# A minibinder against a bacterial MazG-like domain

A binder at this site must cover two different surfaces: an extended, lysine-rich N-terminal segment with backbone groups available for hydrogen bonding, and a helix whose small and hydrophobic side chains lie among long, charged ones. The target is a bacterial NTP pyrophosphohydrolase MazG-like domain-containing protein, and the binder has 91 residues. Every structure and outcome described here is computed, and none is measured.

Target sequence: MNKKTVSINELIKVCYAIARSKGWWDRRRSDAELIALMHSELSEALEALREHKPKEELAEELADCCIRIFDYCGRKKIDLERAILKKIEKNKNRPYRHGNKKY

Starting binder: SNYTLEAYDPEDPDGNRLVVVVISDNGKGDAIVVVIIKDLKEISRRRVENAIRAARRYAPGYVPVEVTVIKNDGDDGDDDWLVVINLVPAQ

This is the structural model for those sequences.
């Protein structure tokens, strides 16, 4: 039995492979366009909240954003898993509530 | 629908590291298997056939209907091949 947990970087490769197989990357896309598409998914998530849509619809929009980020990282060879782990390490050393100062 | 993701790292008959990722809803709809073949400079028919065989092994009850073979673009030190296998329930 060779069952394993999937890593974030493996999920990124999976998302990118599926997107490639569906022709998503056949057309050139600028970095600005790709980032804007991520923002559009978050805008849909905000709209779902404002319209009191079911939690499942919010989750769908958040998942759409994650998939766009993963596709981008797969295409651009960004080691997102390592970047996330470095941020987690940095955050565990932060003071409670960032010293209770927020804008 | 209750899609699940299962991953496996089976032995490769040709000695490469494989990651087999199965996305299915327990036989109720179509499934996708992505086989990541690590550290491979050149793809071959035999290696694609091995990937399809792995998909059938880890997605029992499904039949492959489409295969897309992708060289993972990137730096020279990341020579992966991605085999996307679309499957339908065996009916």
């Amino acid at each position: 039995m060779n069952k394993k947990t999937v890593s974030i970087n493996e999920l990124i490769k999976v998302c990118y492979a599926i997107a490639r197989s569906k022709g998503w990357w056949d057309r050139r896309r600028s970095d600005a366009e790709l980032i804007a598409l991520m923002h559009s998914e978050l805008s849909e998530a905000l709209e779902a909240l404002r319209e009191h849509k079911p939690k499942e619809e919010l989750a769908e929009e958040l998942a759409d954003c994650c998939i766009r980020i993963f596709d981008y990282c797969g295409r651009k060879k960004i080691d997102l898993e390592r970047a996330i782990l470095k941020k987690i390490e940095k955050n565990k050393n932060r003071p409670y509530r960032h010293g209770n100062k927020k804008y | 629908s209750n899609y699940t993701l299962e991953a496996y790292d089976p032995e490769d008959p040709d000695g490469n590291r494989l990651v087999v990722v199965v996305i299915s809803d327990n036989g109720k709809g179509d499934a996708i298997v992505v086989v990541i073949i690590k550290d491979l400079k050149e793809i071959s028919r035999r290696r694609v056939e091995n990937a399809i065989r792995a998909a059938r092994r880890y997605a029992p009850g499904y039949v492959p209907v489409e295969v897309t073979v992708i060289k993972n673009d990137g730096d020279d030190g990341d020579d992966d091949w991605l085999v996307v296998i679309n499957l339908v329930p065996a009916q």

In the starting model, the binder's first strand runs along the target's N-terminus. A7 and D9 pair their backbones with target K4 and N2, E6 forms a salt bridge with target K3, and L5 rests on target V6. The other strands cover the helix. V21, I32 and V34 meet target V14 and I18, while T68, I70, L82 and V84 gather around target A17, R20 and S21. I36, D78 and D80 surround target K13.

Residues belong to the binder unless marked as the target's. Each mutant is made from, and compared with, the parent sequence, meaning the best design so far.

## The first strand and the helix face

The double mutant L5F/I32R ranks far worse than the parent sequence. L5 in strand 1 and I32 in strand 3 ordinarily lie against target V6 and I18, but the mutant cannot be placed reliably on the target. A rigid ring may fit poorly at position 5, and arginine brings charge to a hydrophobic contact. Either replacement could be responsible.

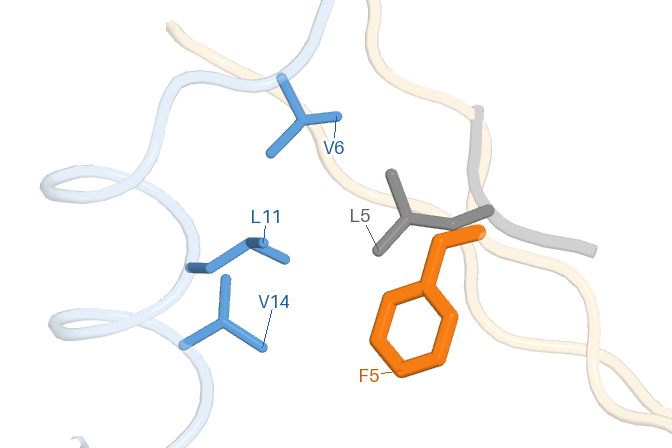
L5F beside target V6, L11 and V14, with the old side chain in gray, the new one in orange and target residues in blue. Each close-up shows one of several predicted models, with close polar atoms joined by dashes; the description keeps to bonds found in a majority of the models.

With T68I and D73P, the modelled interface deteriorates severely. No dependable binding mode remains. In the parent sequence, T68 in strand 4 sits against target S21, while D73, in a loop, only grazes target K77. Isoleucine adds bulk and removes a hydroxyl, and proline restricts the loop backbone, but this mutant cannot separate the two effects.

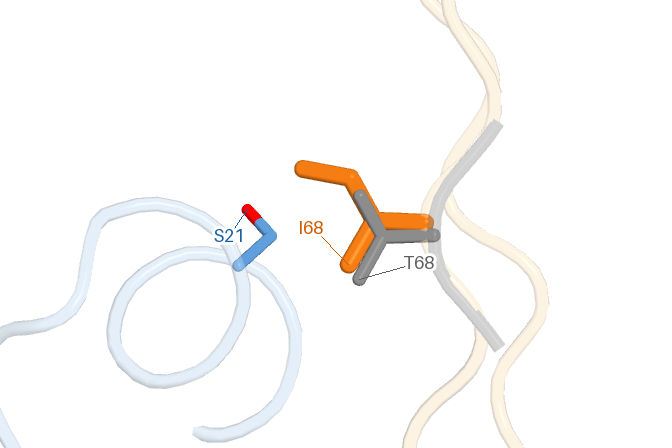
T68I near target S21, with the mutant superimposed on the earlier design's pose.

Predicted affinity is lower for L5K/I70L/D80E. L70 still covers target A17 and R20, and E80 preserves the salt bridge to target K13, but K5 hardly reaches target V6. Elsewhere, V19 leaves target E10 and K38 approaches the like-charged target K13. New hydrogen bonds from K71 and D73 to target R20 and K77 apparently do not compensate. Weaker hydrophobic contact at position 5 is one plausible cause.

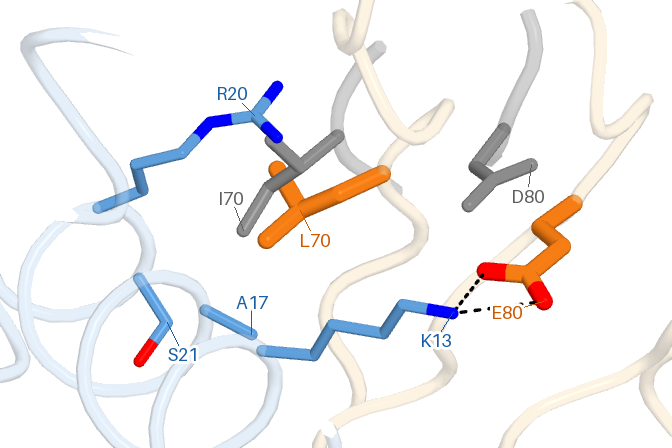
I70L and D80E with target K13, A17, R20 and S21.

The Y8F/I36M/L82F mutant ranks about level with the parent sequence. Each new side chain reaches further: F8 adds target M1 to its contacts with target N2 and K3, M36 extends from target K13 to V14, and F82 spans target K13 as well as A17. However, V19, V34 and I70 lose their packing against target E10, V14 and A17, respectively. Gains and losses may simply cancel.

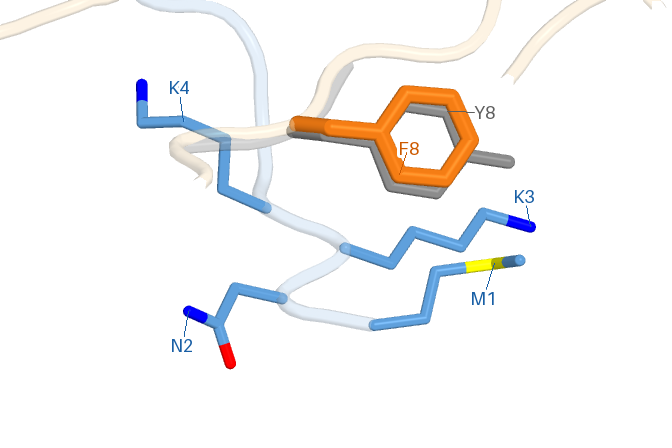
Y8F beside target M1, N2, K3 and K4.

The single replacement L82I ranks worse. Isoleucine in strand 5 touches target A17 just as leucine does, so that contact does not explain the result. Branching nearer the backbone may alter how the sheet sits on the helix. Consistent with a small shift, K38 comes close to target K13, and K71 and D73 gain hydrogen bonds to target R20 and K77.

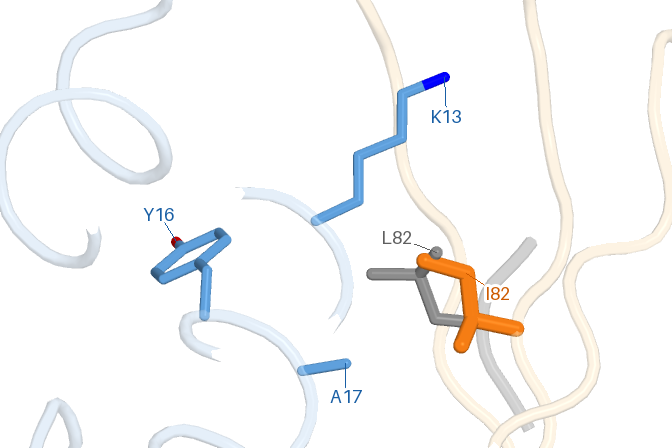
L82I with target K13, Y16 and A17.

## Around the target's N-terminus

Combining L5G with A7E makes predicted affinity much lower. The model no longer settles on a credible complex. Glycine removes the side chain that rests on target V6 and makes the strand more flexible, while glutamate adds bulk and charge where A7 pairs with the backbone of target K4. Either could disturb the strand pairing.

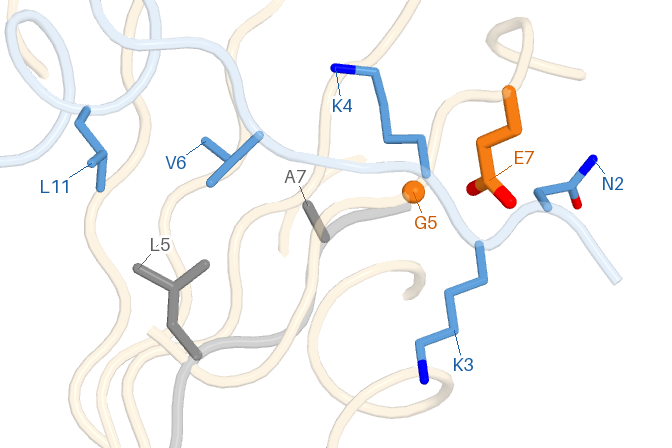
A7E and L5G near target N2, K3, K4, V6 and L11, with the mutant overlaid on the earlier design's pose.

R57V causes a large deterioration of the modelled interface. R57, in the binder's helix, only brushes target N2, and valine makes no lasting contact. D9 gains a hydrogen bond to target N2, while R17 forms a salt bridge with target E10 but also nears target K4, another positive charge. These changes hardly account for so large an effect. Valine is a poor helix former, so the cost may lie within the binder.

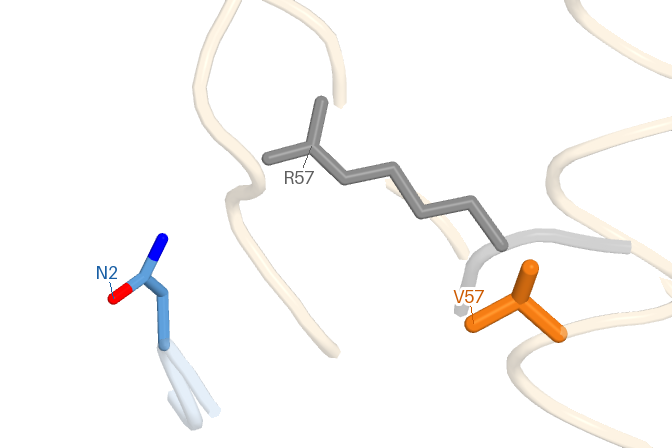
R57V near target N2.

## Strand 3 and the adjoining sheet

On its own, I32W ranks far worse. Tryptophan keeps the contact with target I18 and extends to target K22, and further contacts appear with target K3, V6 and K77. More contact is evidently not enough. The large indole may prevent the sheet from seating well, although the contacts do not show this directly.

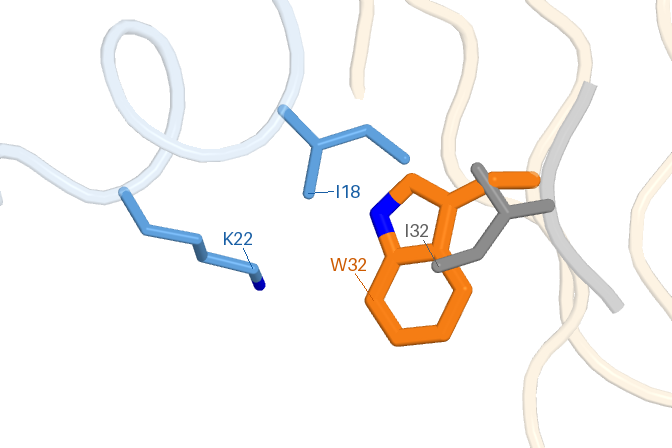
I32W with target I18 and K22.

Predicted affinity is also far lower with I36Q. Isoleucine lies against target K13, whereas the glutamine mutant has no trustworthy docked arrangement. Lysine has a long hydrocarbon stem beneath its charge, and a nonpolar neighbor probably suits it better than an amide does. This reading fits the tolerance of methionine here in the earlier triple mutant.

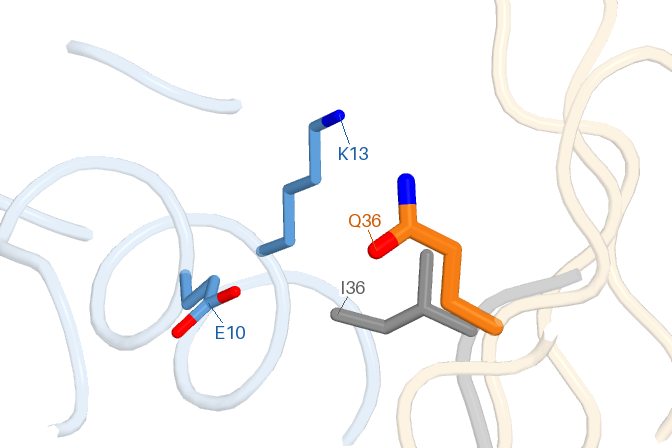
I36Q beside target E10 and K13.

For I32V/D73E, the ranking is essentially unchanged. The shorter valine retains only a light touch on target I18, and E73, like the aspartate it replaces, is at the fringe of target K77. Both replacements conserve the chemistry of their positions, and neither is carried forward.

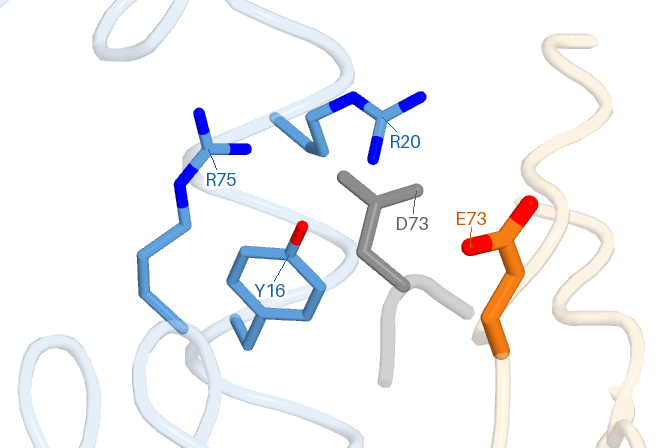
D73E with target Y16, R20 and R75.

## Strand 4, its loop and strand 5

The modelled interface improves with S24A/K71D, and this mutant becomes the parent sequence. Position 24, in strand 2, has no steady contact with the target before or after, and position 71, in strand 4, stays at the margin of target R20. Exchanging a positive charge for a negative one near that arginine could help electrostatically. The contacts show no clear gain, however, and S24A may contribute.

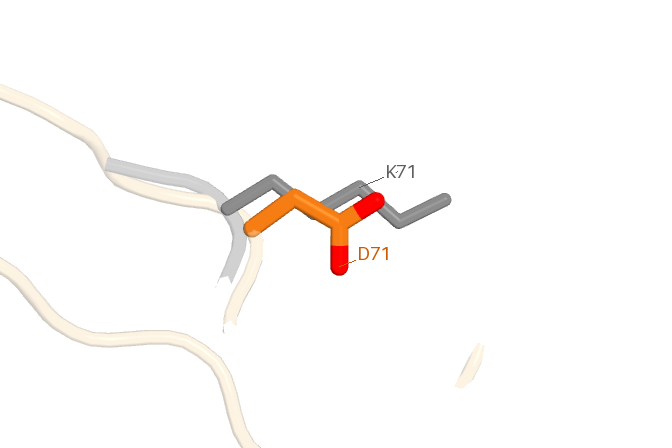
K71D, with no target residue close enough to be drawn.

Added alone to this new parent sequence, D73P ranks better and is kept. Proline, like aspartate, makes only glancing contact with target K77, and the salt bridge from D78 to target K13 disappears. The benefit may therefore come from a stiffer or reshaped loop. The result also points to T68I as the likelier problem in T68I/D73P, although the backgrounds differ.

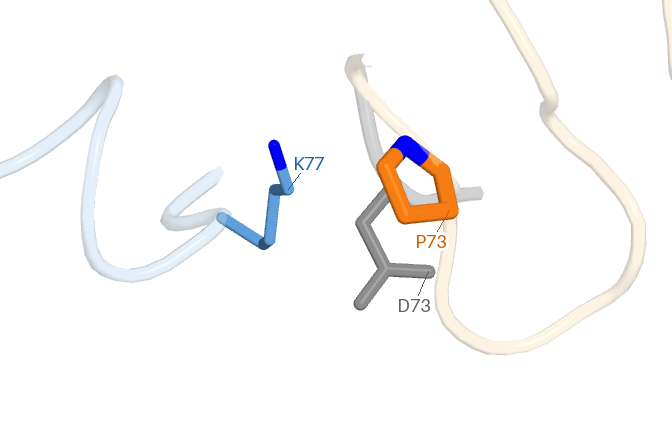
D73P near target K77.

Predicted affinity is higher for P10V/E11V/L82F, which becomes the parent sequence in turn. In strand 1, position 10 still just skims target N2 and position 11 stays clear of the target. Where L82 packs only on target A17, F82 also covers target K13 and Y16. D9 gains a hydrogen bond to target N2 and a salt bridge to target K4, and E6 packs against target K3, although V19 withdraws from target E10.

The broader aromatic contact may help, as may relieving strand 1 of a proline. No replacement can take sole credit, especially as L82F gives no net gain alongside Y8F and I36M.

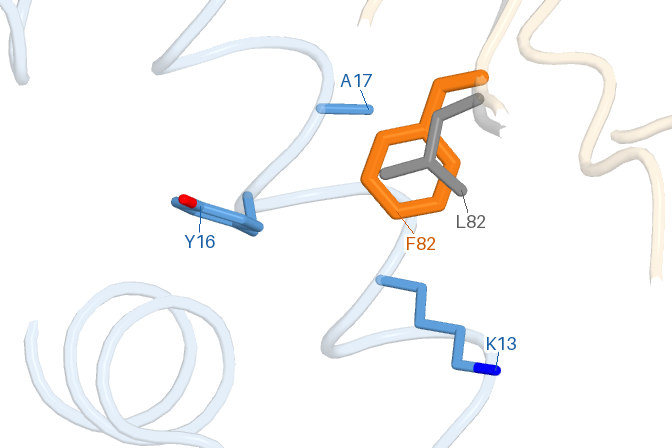
L82F with target K13, Y16 and A17.

The V19A/N72E mutant ranks far worse. N72 in strand 4 hydrogen-bonds to target K77, whereas E72 forms salt bridges with target R20 and K77 and both packs against and hydrogen-bonds to target Y16. Yet D71 loses the salt bridge it makes to target R20 in the parent sequence, and Y58 loses its hydrogen bond to target N2. In strand 2, A19 keeps a faint contact with target E10 but not K4. The neighboring acids may compete for one arginine, or alanine may weaken the sheet.

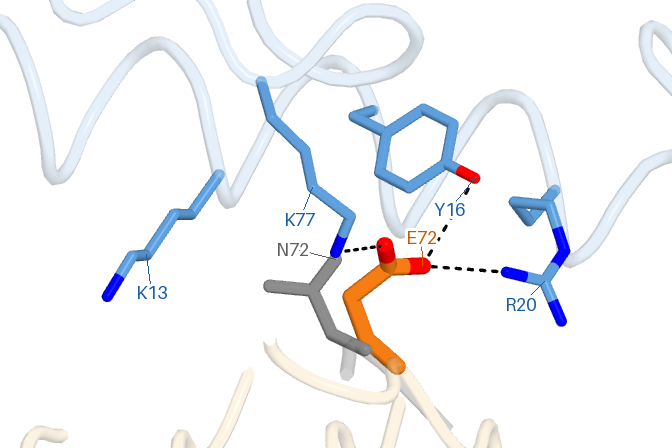
N72E among target K13, Y16, R20 and K77.

With E6W and F82I together, the modelled interface deteriorates sharply. W6 lies against target K3 and K4 but cannot keep glutamate's salt bridge to target K3. I82 retains target A17 while releasing target K13 and Y16. D71 also loses a backbone hydrogen bond to target R20, and K38 again nears target K13. The earlier L82I result suggests that isoleucine bears some of the cost, but the share due to E6W is unknown.

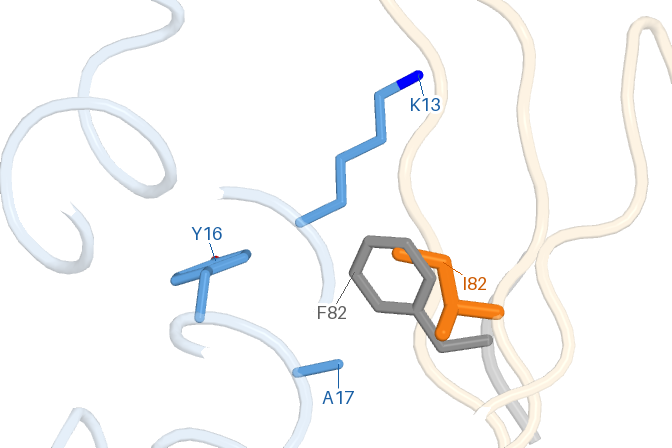
F82I with target K13, Y16 and A17.

## Contacts along the helix and at target K77

I36V/N72A gives a much lower predicted affinity. Both shortened side chains lose contact: V36 no longer rests on target K13, and A72 cannot make asparagine's hydrogen bond to target K77. Once more, K38 moves toward target K13. Taken with the glutamine and methionine mutants, this suggests that position 36 needs length as well as hydrophobicity, though N72A could also explain the decline.

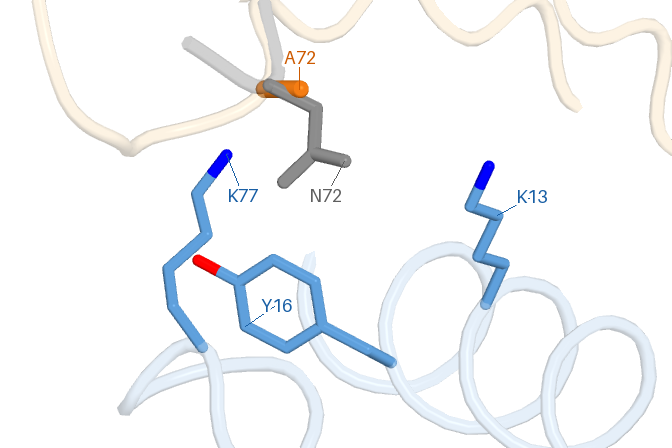
N72A near target K13, Y16 and K77.

I32V by itself leaves predicted affinity about the same, and the parent sequence stands. As in I32V/D73E, firm packing on target I18 gives way to slight contact. This position seems to tolerate a small loss of volume much better than the added bulk of tryptophan.

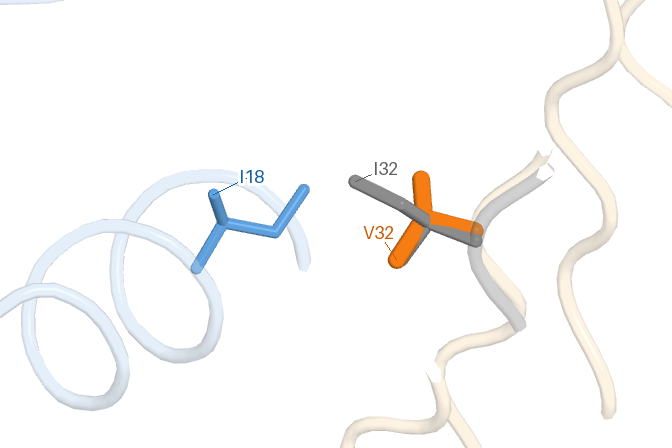
I32V beside target I18.

## The complete interface

The best design overall carries P10V, E11V, S24A, K71D, D73P and L82F. It ranks far better than the starting binder, and its interface is predicted with confidence.

Final binder: SNYTLEAYDVVDPDGNRLVVVVIADNGKGDAIVVVIIKDLKEISRRRVENAIRAARRYAPGYVPVEVTVIDNPGDDGDDDWFVVINLVPAQ

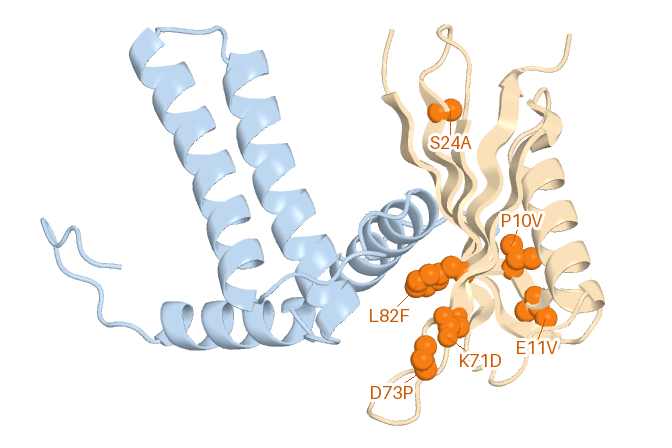
The whole final complex, with the target in pale blue, the binder in pale orange and side chains that differ from the start as orange spheres.

At the target's N-terminus, the predictions favor an intact partner strand, with A7 and D9 paired to the target backbone and the acids E6 and D9 facing target K3 and K4. Leucine at position 5 covers target V6, and every mutant that changes it ranks worse, though each carries other replacements. Y58 hydrogen-bonds to target N2, and its neighbor R57 is better kept than changed to valine.

Across the helix, the models favor closely fitted nonpolar side chains: V21 and V34 at target V14, isoleucine or valine at position 32 by target I18, and I36 along target K13. I70 and V84 cover target A17 and S21, with the small T68 alongside. Phenylalanine at position 82 spans target K13, Y16 and A17 in the best design. At the rim, D80 and D71 match the charges of target K13 and R20, N72 hydrogen-bonds to target K77, and proline suits the loop at position 73.

The predictions argue against tryptophan at position 32, glutamine at 36 and isoleucine at 82. Less certainly, they disfavor extra bulk at 68, shortened side chains at 36 or 72, a second acid next to D71, and arrangements that bring K38 close to target K13.